Client: A threonine in a loop of my target, the divalent-cation tolerance protein CutA from Acidobacteriota, is ringed by the helices and loop of a 78-residue minibinder.

The target is: MTDAIMVITTVGSEQQAITIAEELIQQELVACVNILPTMRSIYRFKGKVFDDEENMLILKTTRDLFTDVSAVISQLHTYEVPEIVAFSVEHCKDEFLDWIRQNVRKTGR

The starting binder is: GEEKKKAAKKLVDDVIKLLRKSKDKELVERHERHLKSALSLLMKDPEKRHPPTSEEAVIRNIKTIAKFAIRDLIRAEQ

Computed backbone of the complex, before any changes:
Amino acid sequence: MTDAIMVITTVGSEQQAITIAEELIQQELVACVNILPTMRSIYRFKGKVFDDEENMLILKTTRDLFTDVSAVISQLHTYEVPEIVAFSVEHCKDEFLDWIRQNVRKTGR
Amino acid sequence: GEEKKKAAKKLVDDVIKLLRKSKDKELVERHERHLKSALSLLMKDPEKRHPPTSEEAVIRNIKTIAKFAIRDLIRAEQ
């Protein structure tokens, strides 16, 4: 188990994705943000089914930064209940893991 | 409410005026884009927003973007 995590969040437009991505990078809270092409989302919300276009972000960072990442996303997100989900990285090539660690903020814990 | 929307629009307008005084064209373009996009979302017919959208969250988003724009303006003057 590495200390790397991948975090996903889904937003209502590419512009919202760019806003979040640029701020997270500027604050050195993530090493990388992938903004996926516009996707079709079919989902249930408050008892109804919707069919919308959304954009997913994939963030690469370290687990000690999740609380700070989540706070920034929450402040910039426009959904009532934003999707903010982290996945632990079990295996990572050493050079890429080092790259992630070198390109994020160091916490004082 | 209509008062919160009016206040948010005034905030966006005021911050854009401050941004345009900066010589840093990339900074101005980036923050103007974010502010205008967020205001456009707030001014939409609620039925045309994505259903999970919260008006309170949109207003918070605008205030947060404005705060970051001012932070960056201050840094650029140092």

Consultant: That is target T78, lying between a helical face and a patch of aromatic side chains. All structures here are computed, and each binding change reflects how a model rates the variant's interface, not a measurement. The baseline is the best design so far.

Client: What does R30L do in the binder's second helix?

Consultant: It is predicted to weaken binding. Arginine packs against target E22, which leucine hardly reaches. A long, positive side chain probably suits that acidic neighbor better.

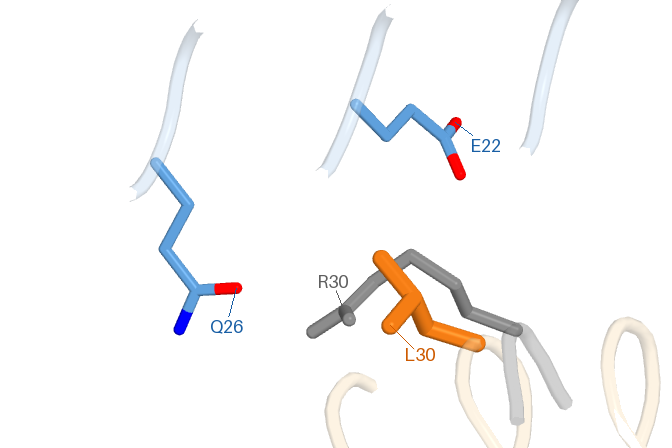
R30L near target E22 and Q26, with the old side chain gray, the new one orange and target residues blue. Each close-up shows one of several predicted models, with close polar atoms joined by dashes; a bond that most other predictions lack is treated as absent in the text.

Client: And N61Y, in the third helix?

Consultant: Computed binding goes down. Tyrosine touches more of the target, adding Q16 and T19, but gives up asparagine's hydrogen bond to the L76 backbone. Binder H34 and I65 also lose contact with target T19, suggesting that the ring crowds its neighbors.

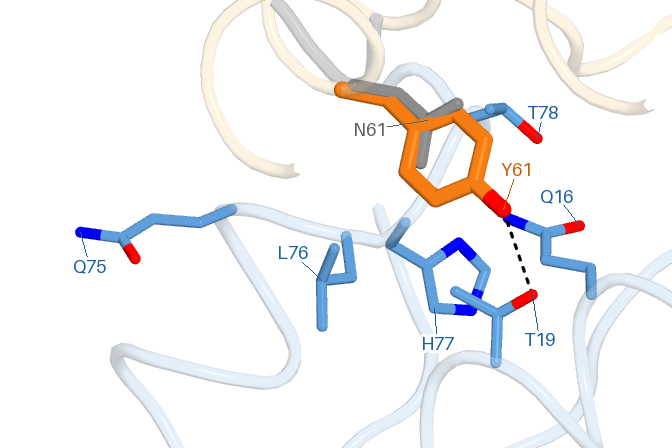
N61Y with target Q16, T19, L76 and T78.

Client: How about A57H, in the same helix?

Consultant: This variant comes out far behind in the prediction. Alanine rests against target T78, perhaps leaving no room for a ring. The model cannot place the variant reliably, so its contacts are uncertain.

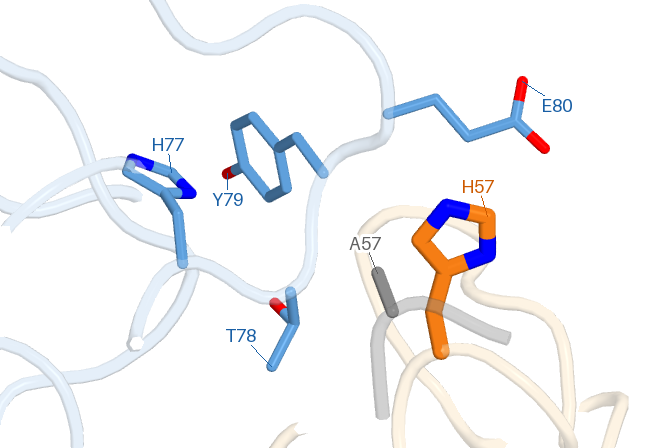
A57H beside target H77, T78 and Y79.

Client: What about H50F, in the binder's loop?

Consultant: It is predicted to destabilize the complex. Phenylalanine still packs against target D52 and Y79 and adds Y43 and E54, but loses G12 and histidine's hydrogen bond to the E53 backbone. This partly acidic pocket seems to prefer a polar ring.

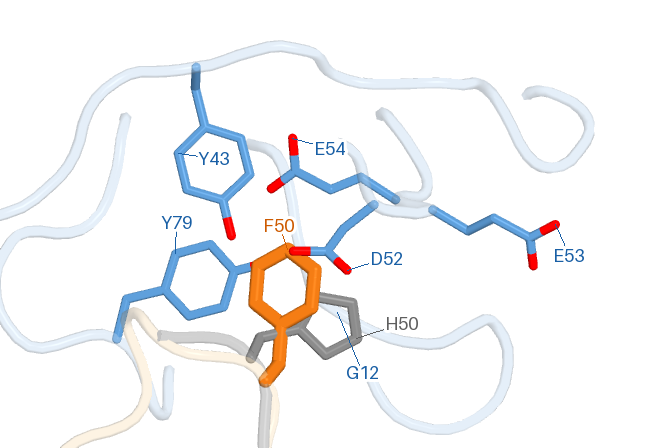
H50F among target G12, Y43, D52, E53, E54 and Y79.

Client: Next door, what happens with P51Y?

Consultant: Computed binding falls. Proline touches target F45 and F50, whereas tyrosine keeps only F50. Binder H50 also loses contact with target Y79, so the larger residue may disturb the loop.

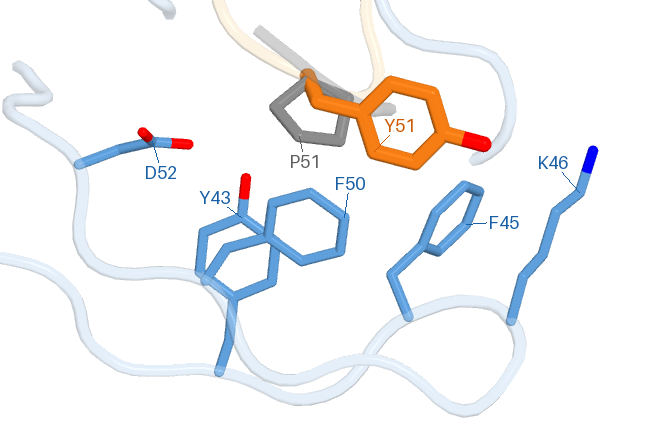
P51Y near target F45 and F50.

Client: And S54T, further along the loop?

Consultant: It is predicted to be neutral. Both residues pack against target E80 and make a backbone-to-backbone hydrogen bond with T78, which needs no particular side chain. Serine stays.

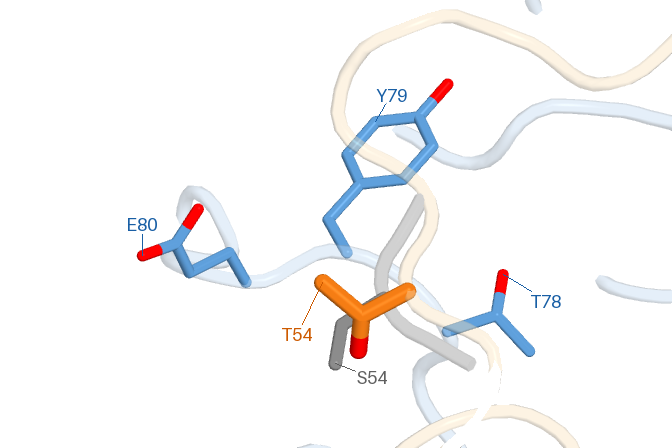
S54T alongside target T78, Y79 and E80.

Client: How does P51L fare?

Consultant: It is predicted to be deleterious. Leucine trades target F45 and F50 for G12 and D52, while binder H50 loses its contacts with target G12, E53 and Y79. As with tyrosine, bulk here appears to unsettle the histidine.

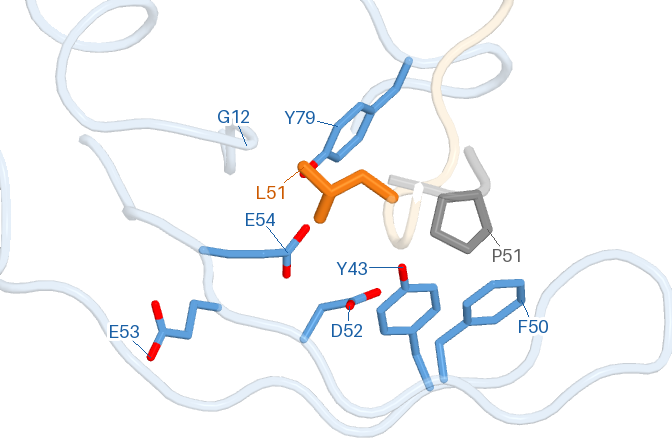
P51L with target G12, F50, D52 and Y79.

Client: What about the adjacent proline, with P52R?

Consultant: That is predicted to strengthen binding, and it becomes the baseline. Arginine keeps proline's packing against target Y43, F45 and Y79 and the backbone hydrogen bond with E80. It adds a salt bridge to target E54, a likely source of the gain. Binder H50 also adjusts, exchanging its hydrogen bond to the target's E53 backbone for one to D52.

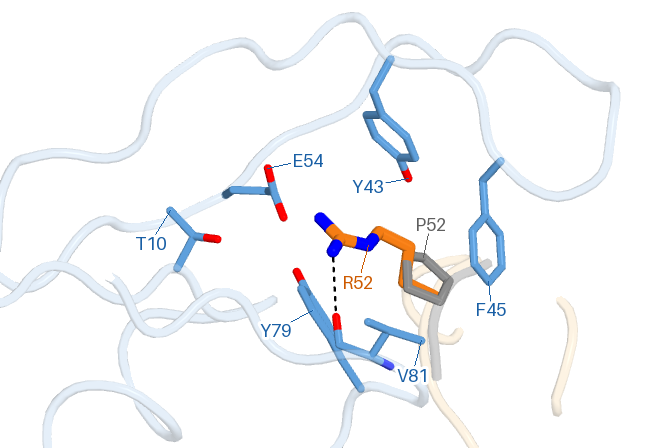
P52R among target Y43, F45, E54 and Y79.

Client: From there, what does R52W do?

Consultant: Computed binding drops sharply. Tryptophan keeps the aromatic contacts and reaches target V81, but cannot form the salt bridge with E54. Binder H50 loses its hydrogen bond to target D52 as well. Extra hydrophobic surface seems a poor substitute for charge.

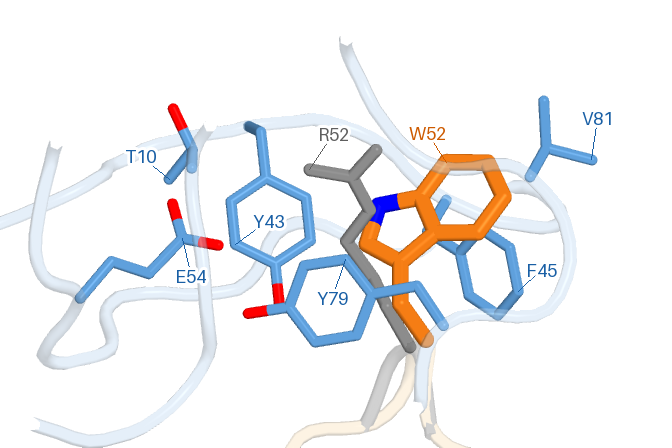
R52W with target Y43, F45, E54, Y79 and V81.

Client: And R33W, back in the second helix?

Consultant: The prediction is about level. A salt bridge with target E22 gives way to packing against Q15 and I18, so the loss and gain may cancel. The baseline keeps arginine.

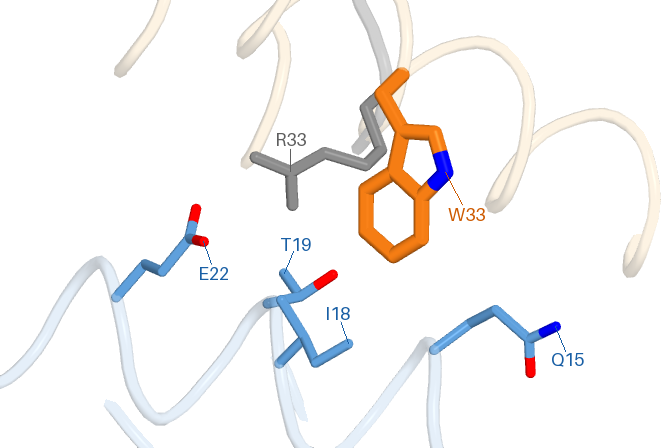
R33W near target Q15, I18 and E22.

Client: What is the effect of A57E?

Consultant: It is predicted to weaken binding. Glutamate still touches target T78, and binder D72 loses a hydrogen bond to target Q26. The contacts give no clear cause, though together with histidine the result suggests that this spot needs a small residue.

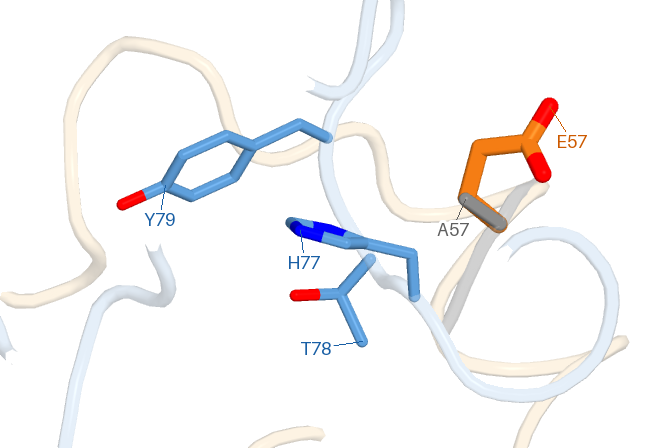
A57E beside target H77, T78 and Y79.

Client: How about R71T, late in the third helix?

Consultant: Computed binding hardly changes. Arginine's salt bridge with target E23 disappears, and threonine makes no lasting contact. That charge pair apparently contributes little, but R71 remains in the baseline.

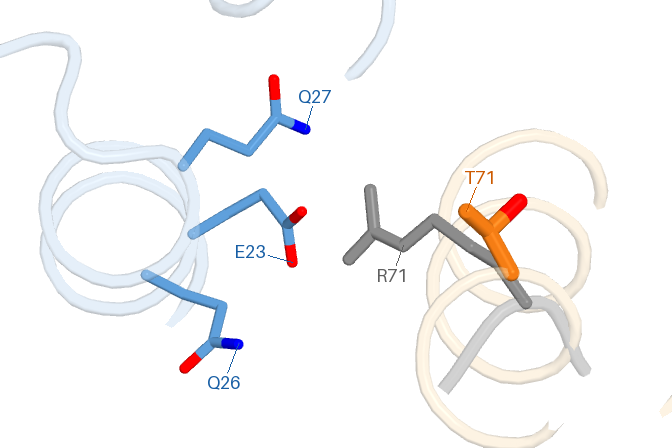
R71T near target E23, Q26 and Q27.

Client: And R52I, in the loop?

Consultant: It is predicted to be strongly deleterious. Isoleucine preserves the packing against target Y43, F45 and Y79. Like tryptophan, it forfeits both the salt bridge to target E54 and binder H50's hydrogen bond to target D52, which points again to that polar network.

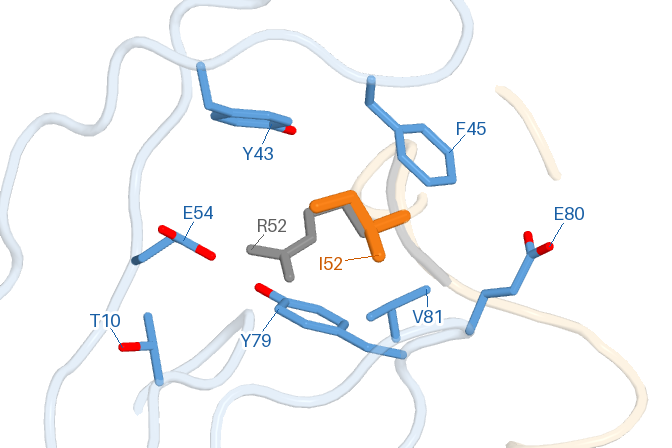
R52I among target Y43, F45, E54 and Y79.

Client: What happens with H50Y?

Consultant: The variant falls far behind in the prediction. In this baseline, histidine hydrogen-bonds to target Y43, D52 and Y79, whereas tyrosine only grazes G12. Binder S54 and R60 also lose their hydrogen bonds to the target backbone at T78 and S74. Like phenylalanine, tyrosine may be too large and lacks histidine's ring nitrogens.

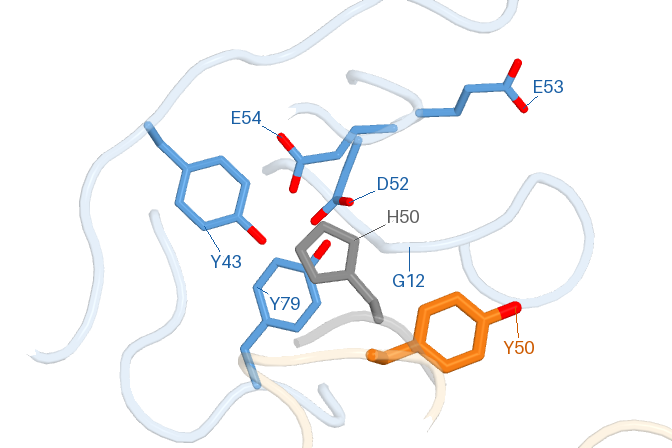
H50Y with target G12, Y43, D52 and Y79.

Client: What about T64R, midway along the third helix?

Consultant: It is predicted to destabilize the complex greatly. Threonine hydrogen-bonds to the backbone of target Q75 and packs against Q75 and L76. Arginine keeps only the Q75 packing, and binder R30 and D72 lose hydrogen bonds to target Q26. A short polar side chain probably fits this close approach better.

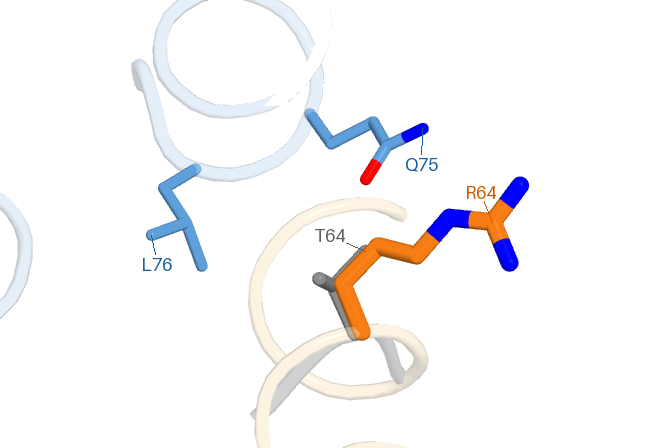
T64R beside target Q75 and L76.

Client: How does P51A compare?

Consultant: It is predicted to be neutral. Alanine touches target F50, just as proline does in this baseline. Given the earlier tyrosine and leucine results, compactness seems to matter more than the proline ring. Proline stays.

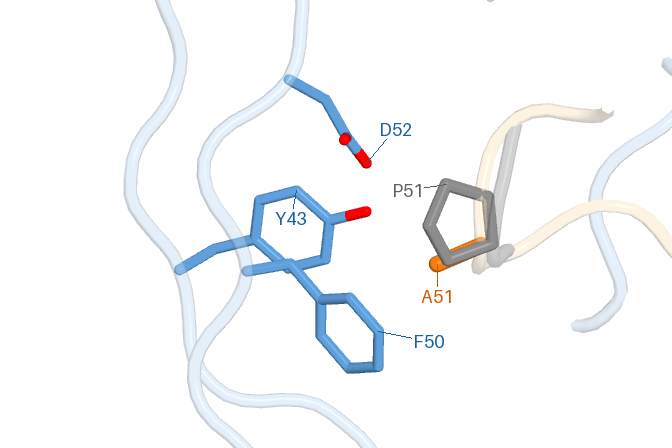
P51A near target Y43, F50 and D52.

Client: And H34Q, in the second helix?

Consultant: It comes out ahead in the prediction and joins the baseline. Glutamine keeps the packing against target T19 and the hydrogen bond to E22, though it no longer packs against E22. Binder R30 and D72 lose hydrogen bonds to target Q26, so the contacts do not explain the gain.

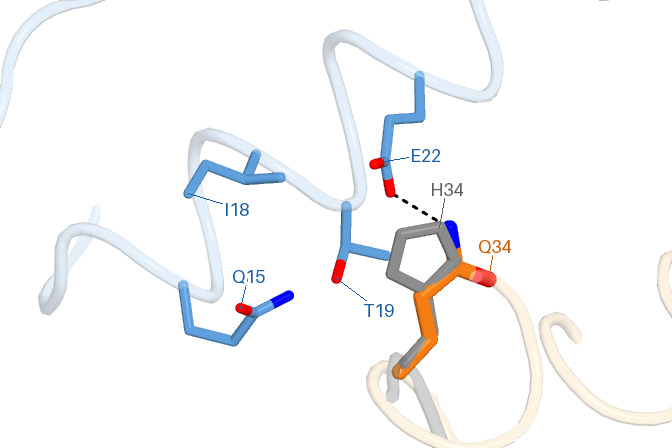
H34Q with target T19 and E22.

Client: Which design is best overall?

Consultant: The one carrying P52R and H34Q. It is predicted to bind far more strongly than the start, and its interface is modelled with confidence.

Its sequence is: GEEKKKAAKKLVDDVIKLLRKSKDKELVERHERQLKSALSLLMKDPEKRHPRTSEEAVIRNIKTIAKFAIRDLIRAEQ

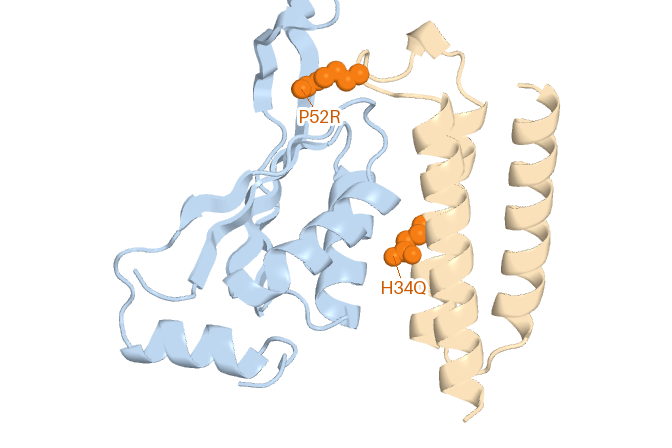
The final complex, with the target pale blue, the binder pale orange and the substituted side chains as orange spheres.

Client: So what does this target want from a binder?

Consultant: In the binder's loop, the predictions favor arginine at 52, lying against target Y43, F45 and Y79 while pairing with E54. Beside it, they favor histidine at 50 for its hydrogen bonds and a compact residue at 51. Serine or threonine serves at 54, where the backbone bonds to target T78.

In the third helix, they favor alanine at 57 against target T78, with asparagine at 61 and threonine at 64 bonding to the target backbone at L76 and Q75. In the second, they favor arginine at 30 and glutamine at 34, both facing target E22. The salt bridges from binder positions 33 and 71 each look replaceable.

The predictions argue against hydrophobic replacements for the arginines at 30 and 52, larger rings at 50, and bulky side chains at 51, 57, 61 or 64, even when they touch more of the target.